# Substitutions in a minibinder against the RelE toxin

The target was RelE from Gammaproteobacteria, the toxin of a toxin-antitoxin addiction module. The site combined a helix near its C-terminus with neighboring strands and loops, presenting several lysines among aromatic, aliphatic and acidic side chains.

Target sequence: MANITQILQTPTFKKAVKKLHKNQKTDLDNAIKELMKEPLLGEQKKGDLSFLRVHKFKMVKQLTLLGYSYEDGTVTLELMALGSHENFYRDVKNIF

The starting design was a helical minibinder of 86 residues: SYVFDQLIELFDELDRAFPEATSVGELKRYEKTIYKKADALYKMGMADPNMSSPTKTLVEVFFESFKEEVDYLSKEQKEKIRKANQ

In silico complex, binder last:
């Protein structure tokens, strides 16, 4: 059973959230709560991106990607990226 | 990288075109065309000896995400077409 007690946010994630309207933030909050219960839910990426998990959800009827890192057996989720497929991967590219 | 930027543009095309298809035949034609373009870009990227490992990984991950989105949008649009024909 997951025991998440700390949520961190990268500057990239904070920028993406700052642009959201209230109804979008509500959908995001629900997605984060789901991850707190099941932090392994997001698909872990391969190779040099293996630190990254991607969870897909609907944010005001728009398919949205939430990028985060989580190490199994720990208490911390780090929220790293948020957006449509194109904006999300554009932001992930900039991490390197 | 140029390849990654082109794959991003192709993804945007996918998101605009698939919801506009009015028949399963039209969807199949879009799928075939967009897969051909994506595959060519993917192969170009993987064959580039000067592309860094992180960039090749991004291209691979994005290509897998692209295939997942095509499958998702195709299923969604087929259902819309089926309902519109009832």
């Amino acid at each position: 059973m997951a025991n998440i007690t700390q949520i961190l946010q990268t500057p990239t994630f904070k920028k993406a959230v700052k642009k959201l309207h209230k109804n979008q933030k509500t959908d995001l909050d629900n997605a984060i709560k789901e991850l707190m219960k099941e932090p392994l839910l997001g698909e872990q990426k391969k190779g040099d991106l293996s630190f990254l998990r991607v969870h897909k959800f609907k944010m005001v009827k728009q398919l949205t990607l939430l990028g985060y890192s989580y190490e199994d057996g720990t208490v911390t989720l780090e929220l790293m990226a948020l957006g449509s497929h194109e904006n999300f991967y554009r932001d992930v590219k900039n991490i390197f | 990288s140029y390849v990654f930027d082109q794959l991003i543009e192709l993804f945007d095309e996918l998101d605009r075109a698939f919801p506009e298809a009015t028949s399963v035949g039209e969807l199949k034609r879009y799928e075939k065309t967009i897969y051909k373009k994506a595959d060519a870009l993917y192969k170009m990227g993987m064959a580039d000896p000067n592309m860094s490992s992180p960039t090749k990984t991004l291209v691979e991950v994005f290509f897998e995400s692209f295939k997942e989105e095509v499958d998702y949008l195709s299923k969604e649009q087929k259902e819309k077409i089926r309902k519109a024909n009832q």

All structures and effects on binding were computed judgments about a predicted interface, not measurements. Each design was built on the running best, initially the starting sequence, and compared with it.

## Design 1: Glu69 to Tyr

Glu69, on the binder's third helix, rested against target His85. Put simply, tyrosine here was predicted to make the binder stick far more tightly. The ring kept the His85 contact and also reached target Leu63, probably covering nonpolar surface that suited glutamate poorly. Binder Phe11 and Ser65 also gained interactions with target Tyr89. This became the running best.

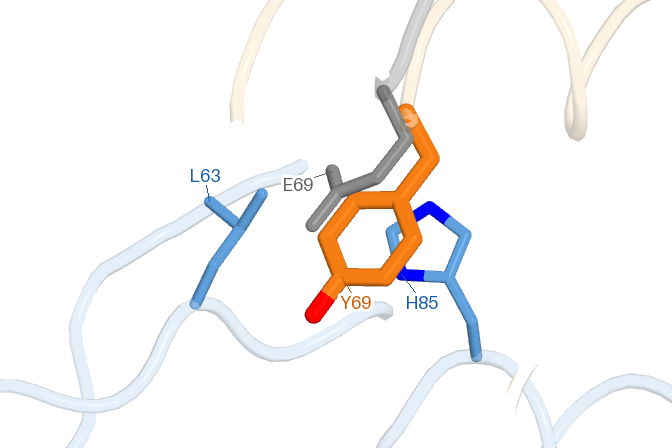
Glu69 to Tyr, with the old side chain in gray, the new one in orange, and target Leu63 and His85 in blue. Throughout, dashed lines are the polar contacts of just the one model drawn; the text counts only contacts that most of the models share.

## Design 2: Tyr69 to Asn

Binder Tyr69 lay against target Leu63 and His85. The modeled complex suggested that asparagine loosened binding greatly. Asn69 touched only His85, and binder Phe11 and Ser65 lost their recently gained interactions with target Tyr89. In this background, apparently nothing made up for the missing ring, so Tyr69 stayed.

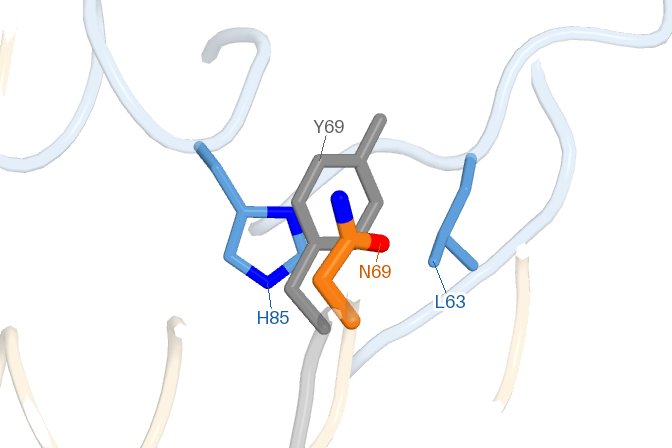
Tyr69 to Asn beside target Leu63 and His85.

## Design 3: Asp5 to Leu and Glu60 to Arg

Asp5, on the binder's first helix, formed a salt bridge with target Lys93, as did Glu60, on the third, with target Lys46. Introducing leucine and arginine lowered predicted affinity sharply, and both were dropped. The binder could not be placed reliably. Arginine facing a lysine was a plausible source of repulsion, but neither substitution was tested alone.

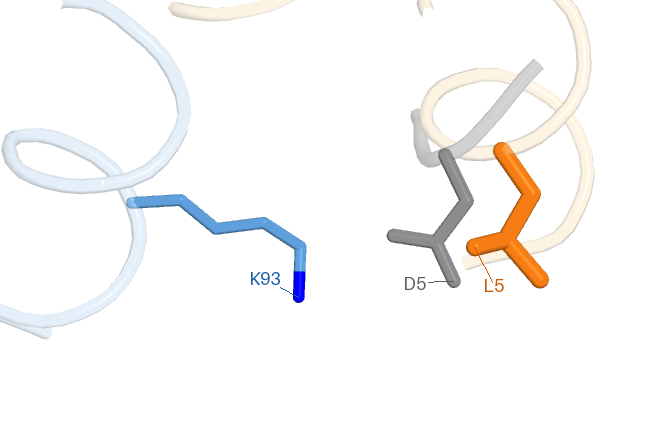
Asp5 to Leu near target Lys93.

## Design 4: Leu58 to Arg and Phe62 to Ala

On the binder's third helix, Leu58 touched target Leu49 and Lys93, while Phe62 met target Tyr89. With the running best as the baseline, arginine and alanine cut computed affinity heavily and were discarded. The binding geometry was uncertain. A positive charge beside Lys93, a gap beside Tyr89, or both could have been responsible.

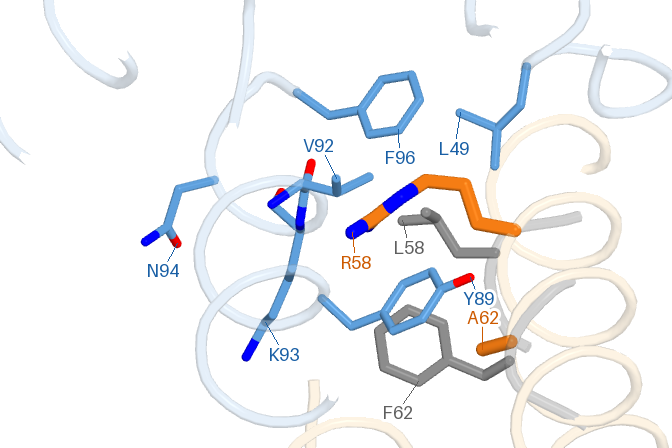
Leu58 to Arg and Phe62 to Ala, overlaid on the earlier design's pose, with target Leu49, Tyr89, Lys93 and Phe96.

## Design 5: Thr57 to Lys

Thr57, early in the binder's third helix, sat against target loop residues Asp48 and Leu49. The predicted interaction suffered badly with lysine, so threonine stayed. No dependable binding arrangement emerged. Although lysine might have paired with Asp48, it was probably too long for this close approach, and target Lys45 and Lys46 may have repelled it.

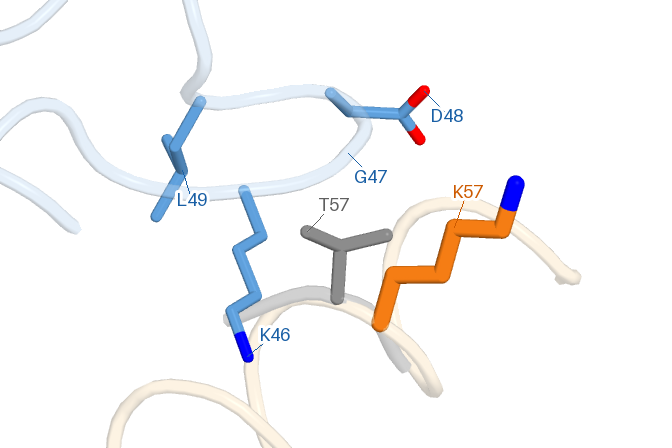
Thr57 to Lys beside target Lys46, Gly47, Asp48 and Leu49.

## Design 6: Glu9 to Asp and Leu58 to Val

Glu9, on the binder's first helix, had no consistent partner, while Leu58 contacted target Leu49 and Lys93. Shortening both was predicted to make the binder stick far less tightly, and neither change was kept. Val58 retained those neighbors and added target Phe96, but binder Asp5 lost its salt bridge and Phe11 left target Tyr89. Valine's poorer fit in helices may have mattered, though the contacts gave no clear explanation.

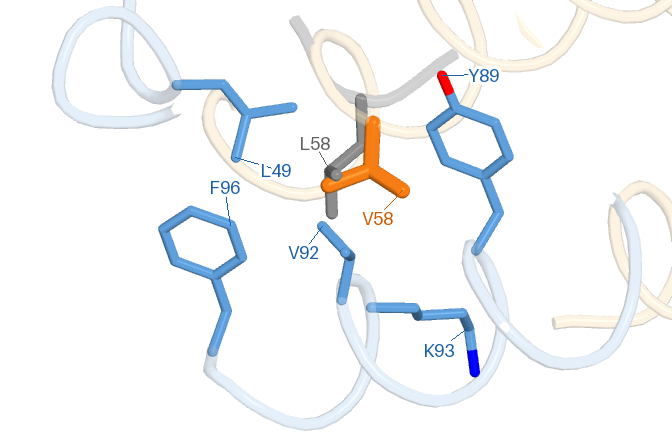
Leu58 to Val among target Leu49, Tyr89, Val92, Lys93 and Phe96.

## Design 7: Glu60 to Leu and Tyr69 to His

Binder Glu60 paired with target Lys46, and Tyr69 covered target Leu63 and His85. Modeling suggested that leucine and histidine together loosened binding greatly, leaving the running best in place. The complex was too uncertain to read contacts from. Leucine could not form the salt bridge, and histidine offered a smaller, more polar ring, so either may have contributed.

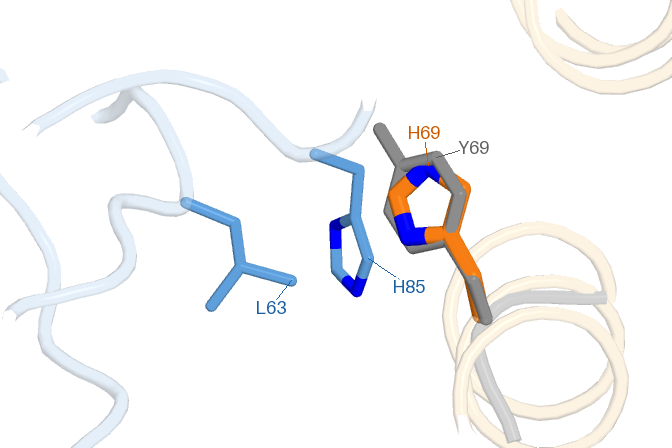
Tyr69 to His with target Leu63 and His85.

## Design 8: Asp12 to Gly

Asp12, on the binder's first helix, pressed against target Glu86, bringing two negative charges together. Introducing glycine raised predicted affinity. Gly12 only grazed Glu86, while binder Ile8 gained contact with target Tyr89 and Lys93. Relief of repulsion likely outweighed glycine's usual cost in a helix. This became the running best.

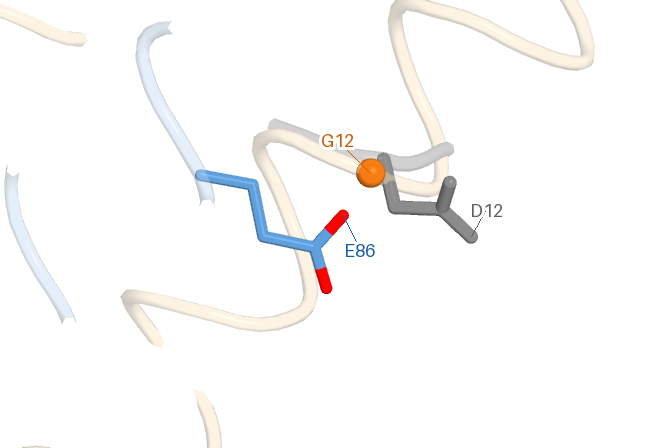
Asp12 to Gly opposite target Glu86.

## Design 9: Asp5 to Leu and Ser65 to Thr

Binder Asp5 paired with target Lys93, and Ser65, on the third helix, hydrogen-bonded to target Tyr89. Relative to the running best, leucine and threonine lowered computed affinity and were set aside. Leu5 touched Lys93 without a salt bridge, and Thr65 kept the hydrogen bond. The cost could have come from the lost charge or from threonine's added branch.

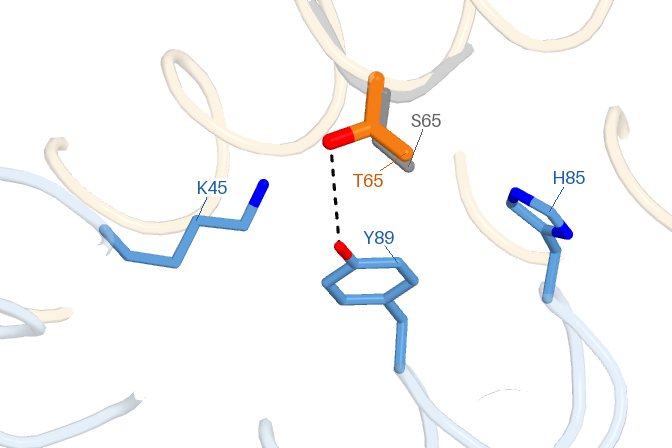
Ser65 to Thr near target Lys45, His85 and Tyr89.

## Design 10: Leu58 to Asp and Ser65 to Ile

Binder Leu58 now nestled among target Leu49, Lys93 and Phe96, while Ser65 bonded to target Tyr89. The modeled interaction suffered severely with aspartate and isoleucine, and neither was retained. The binder had no trustworthy placement. Burying a charge among greasy side chains and removing a hydrogen-bonding group were both plausible causes.

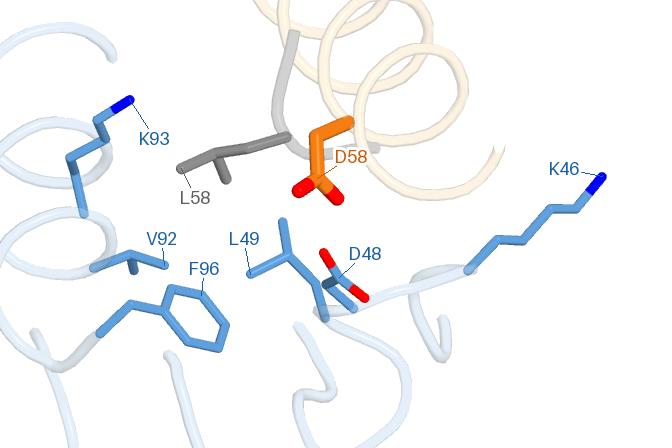
Leu58 to Asp with nearby target residues, including Leu49, Val92, Lys93 and Phe96.

## Design 11: Phe4 to Val and Ser65 to Asp

Phe4, on the binder's first helix, leaned on target Lys93, and Ser65 still bonded to target Tyr89. Put simply, valine and aspartate were predicted to make the binder stick more tightly. Val4 kept the Lys93 contact. Asp65 held on to Tyr89 and added a salt bridge to target Lys56 and a hydrogen bond to target His85. That network offered a likely explanation, although the substitutions were not separated. Both entered the running best.

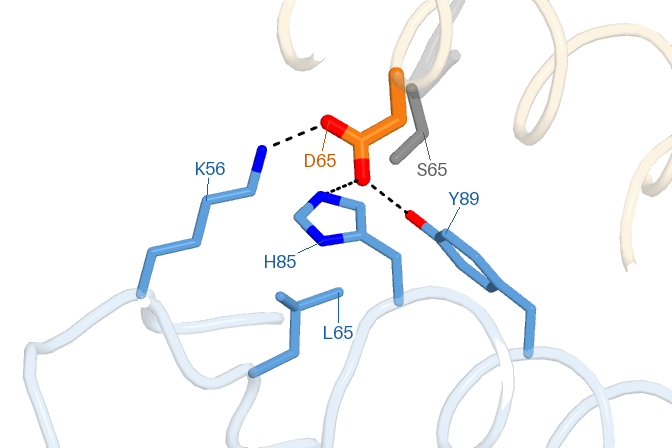
Ser65 to Asp among target Lys56, Leu65, His85 and Tyr89.

## Design 12: Phe11 to Arg

Phe11, on the binder's first helix, lay across target His85, Glu86 and Tyr89. The modeled complex suggested much looser binding with arginine, so phenylalanine stayed. Arg11 kept those neighbors and even hydrogen-bonded to His85, but binder Glu60 lost target Lys46, and Thr57 lost a hydrogen bond to target Asp48. A neutral ring probably seated the binder better than a flexible, charged chain.

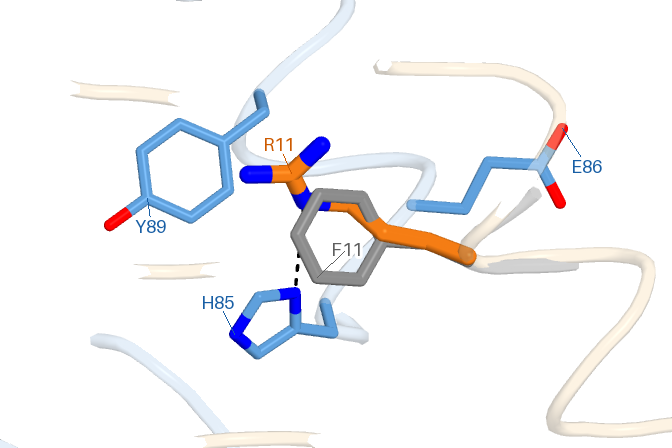
Phe11 to Arg against target His85, Glu86 and Tyr89.

## Design 13: Asp5 to Glu and Thr33 to Lys

Binder Asp5 bridged to target Lys93, whereas Thr33, on the second helix, made no lasting target contact. Introducing glutamate and lysine kept predicted affinity about the same, and the running best stood. Glu5 preserved the salt bridge and Lys33 found no partner, which probably explained the small effect.

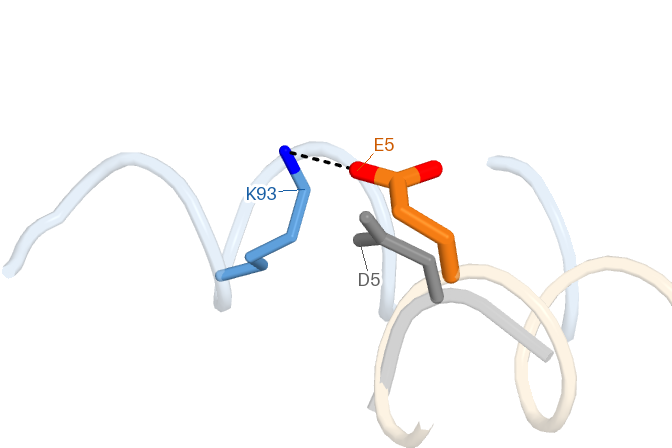
Asp5 to Glu beside target Lys93.

## Design 14: Asp5 to Val

Here binder Asp5, the salt-bridge partner of target Lys93, was changed alone. With the running best as the baseline, valine left computed affinity roughly level and was not adopted. Val5 lay against the lysine, suggesting that the charge pair was dispensable in this background or that nonpolar contact could replace it.

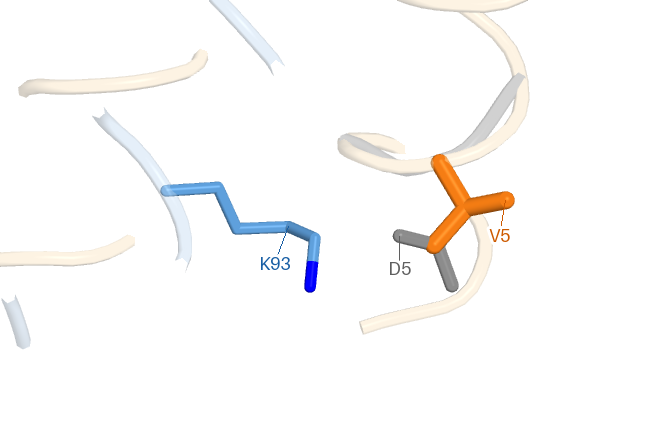
Asp5 to Val next to target Lys93.

## Design 15: Asp15 to Asn and Asp65 to Trp

Asp15, on the binder's first helix, just brushed target Ser84, while Asp65 linked target Lys56, His85 and Tyr89. The predicted interaction suffered greatly with asparagine and tryptophan, and both were dropped. Asn15 skimmed target Glu86. Trp65 touched target Lys45, Val54, Phe88 and Tyr89, but the polar network vanished and binder Tyr69 lost target Leu63. Bulk seemed a poor trade for those bonds, though Asn15 could not be cleared.

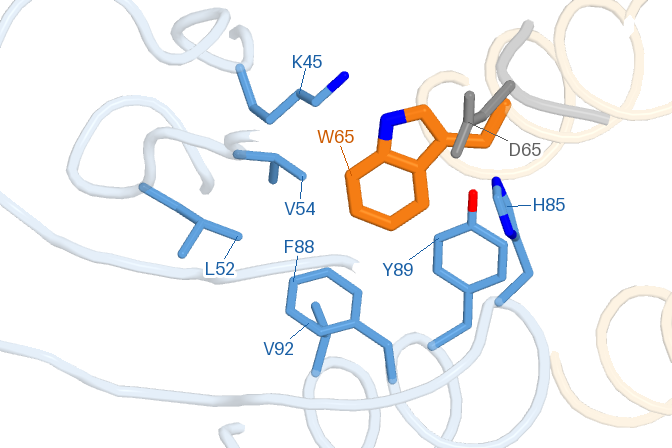
Asp65 to Trp among target residues including Lys45, Val54, His85, Phe88 and Tyr89.

## Design 16: Tyr69 to Asn

Binder Tyr69 still contacted target Leu63 and His85, now in a design carrying Val4, Gly12 and Asp65. With asparagine, the binder was predicted to stick about as before, unlike in design 2. Asn69 lost Leu63 but hydrogen-bonded to target His85 and Tyr89, while binder Asp15 bonded to target Ser84 and the His85 backbone. These bonds may have compensated for the ring, so the substitution's cost appeared to depend on its surroundings. The running best kept Tyr69.

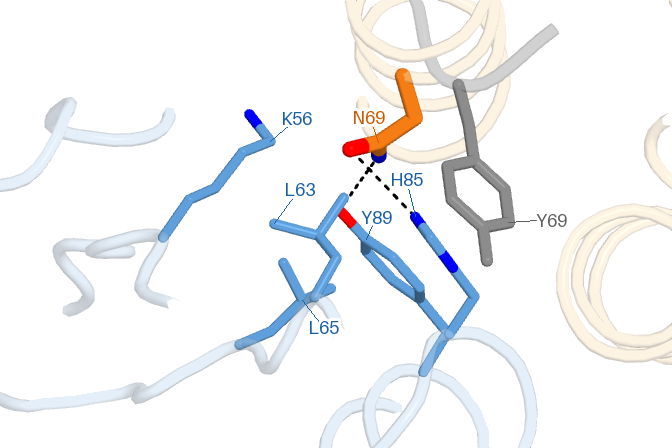
Tyr69 to Asn with target Lys56, Leu63, Leu65, His85 and Tyr89.

## Design 17: Ile34 to Tyr and Phe62 to Met

Ile34, on the binder's second helix, had no regular target contact, and Phe62 rested on target Tyr89. The modeled complex suggested that tyrosine and methionine tightened binding, and both joined the running best. Tyr34 stayed off the interface, Met62 kept Tyr89, and binder Thr57 shifted from target Asp48 to Lys46. The contacts did not explain the gain, which might have reflected methionine's flexibility or altered packing within the binder.

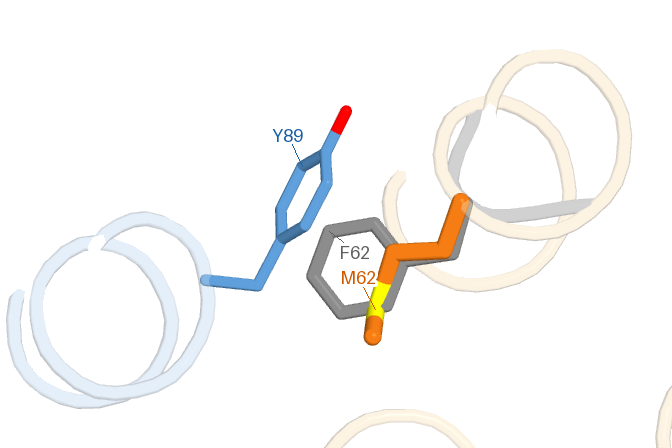
Phe62 to Met against target Tyr89.

## Design 18: Val4 to Trp and Glu68 to Trp

Binder Val4 touched target Lys93, and Glu68, on the third helix, formed a salt bridge with target Lys56. Introducing tryptophan at both left expected affinity essentially unchanged, so neither was carried forward. Trp4 still met Lys93, while Trp68 lay against Lys56 and target Leu63, perhaps offsetting the lost salt bridge with nonpolar contact.

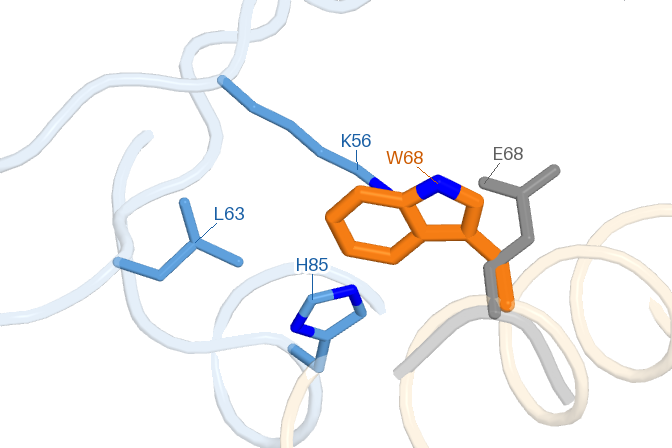
Glu68 to Trp near target Lys56, Leu63 and His85.

## The final design and what RelE wants from a binder

Design 17 was the overall best, with far better predicted binding than the start. It carried Phe4 to Val, Asp12 to Gly, Ile34 to Tyr, Phe62 to Met, Ser65 to Asp and Glu69 to Tyr.

Final sequence: SYVVDQLIELFGELDRAFPEATSVGELKRYEKTYYKKADALYKMGMADPNMSSPTKTLVEVMFEDFKEYVDYLSKEQKEKIRKANQ

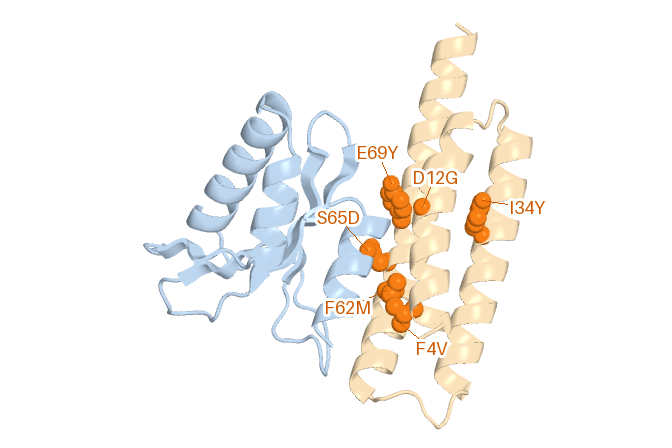
The final complex, with the target in pale blue, the binder in pale orange, and side chains that differ from the start as orange spheres.

The predictions favored a nonpolar center built from the binder's first and third helices. Ile8, Phe11, Leu58 and Met62 surrounded target Tyr89, while binder Thr57 and Val61 fitted against the loop carrying target Leu49. At binder position 69, tyrosine covering target Leu63 and His85 was the safest choice, since asparagine matched it only in the later background.

Around that center, the preferred designs set acidic side chains against target lysines: Glu60 with Lys46, Asp65 and Glu68 with Lys56, and Glu76 with Lys58. Binder position 65 seemed best served by a small acid that could also hydrogen-bond to target His85 and Tyr89. Positions 4, 5 and 68 appeared more tolerant.

The predictions argued against aspartate at binder position 12, facing target Glu86, and against long positive side chains at 11 and 57. On the less certain evidence of paired substitutions, they also favored keeping Leu58 over a shorter or charged residue, retaining the acid at 60, and avoiding branched or bulky side chains at 65.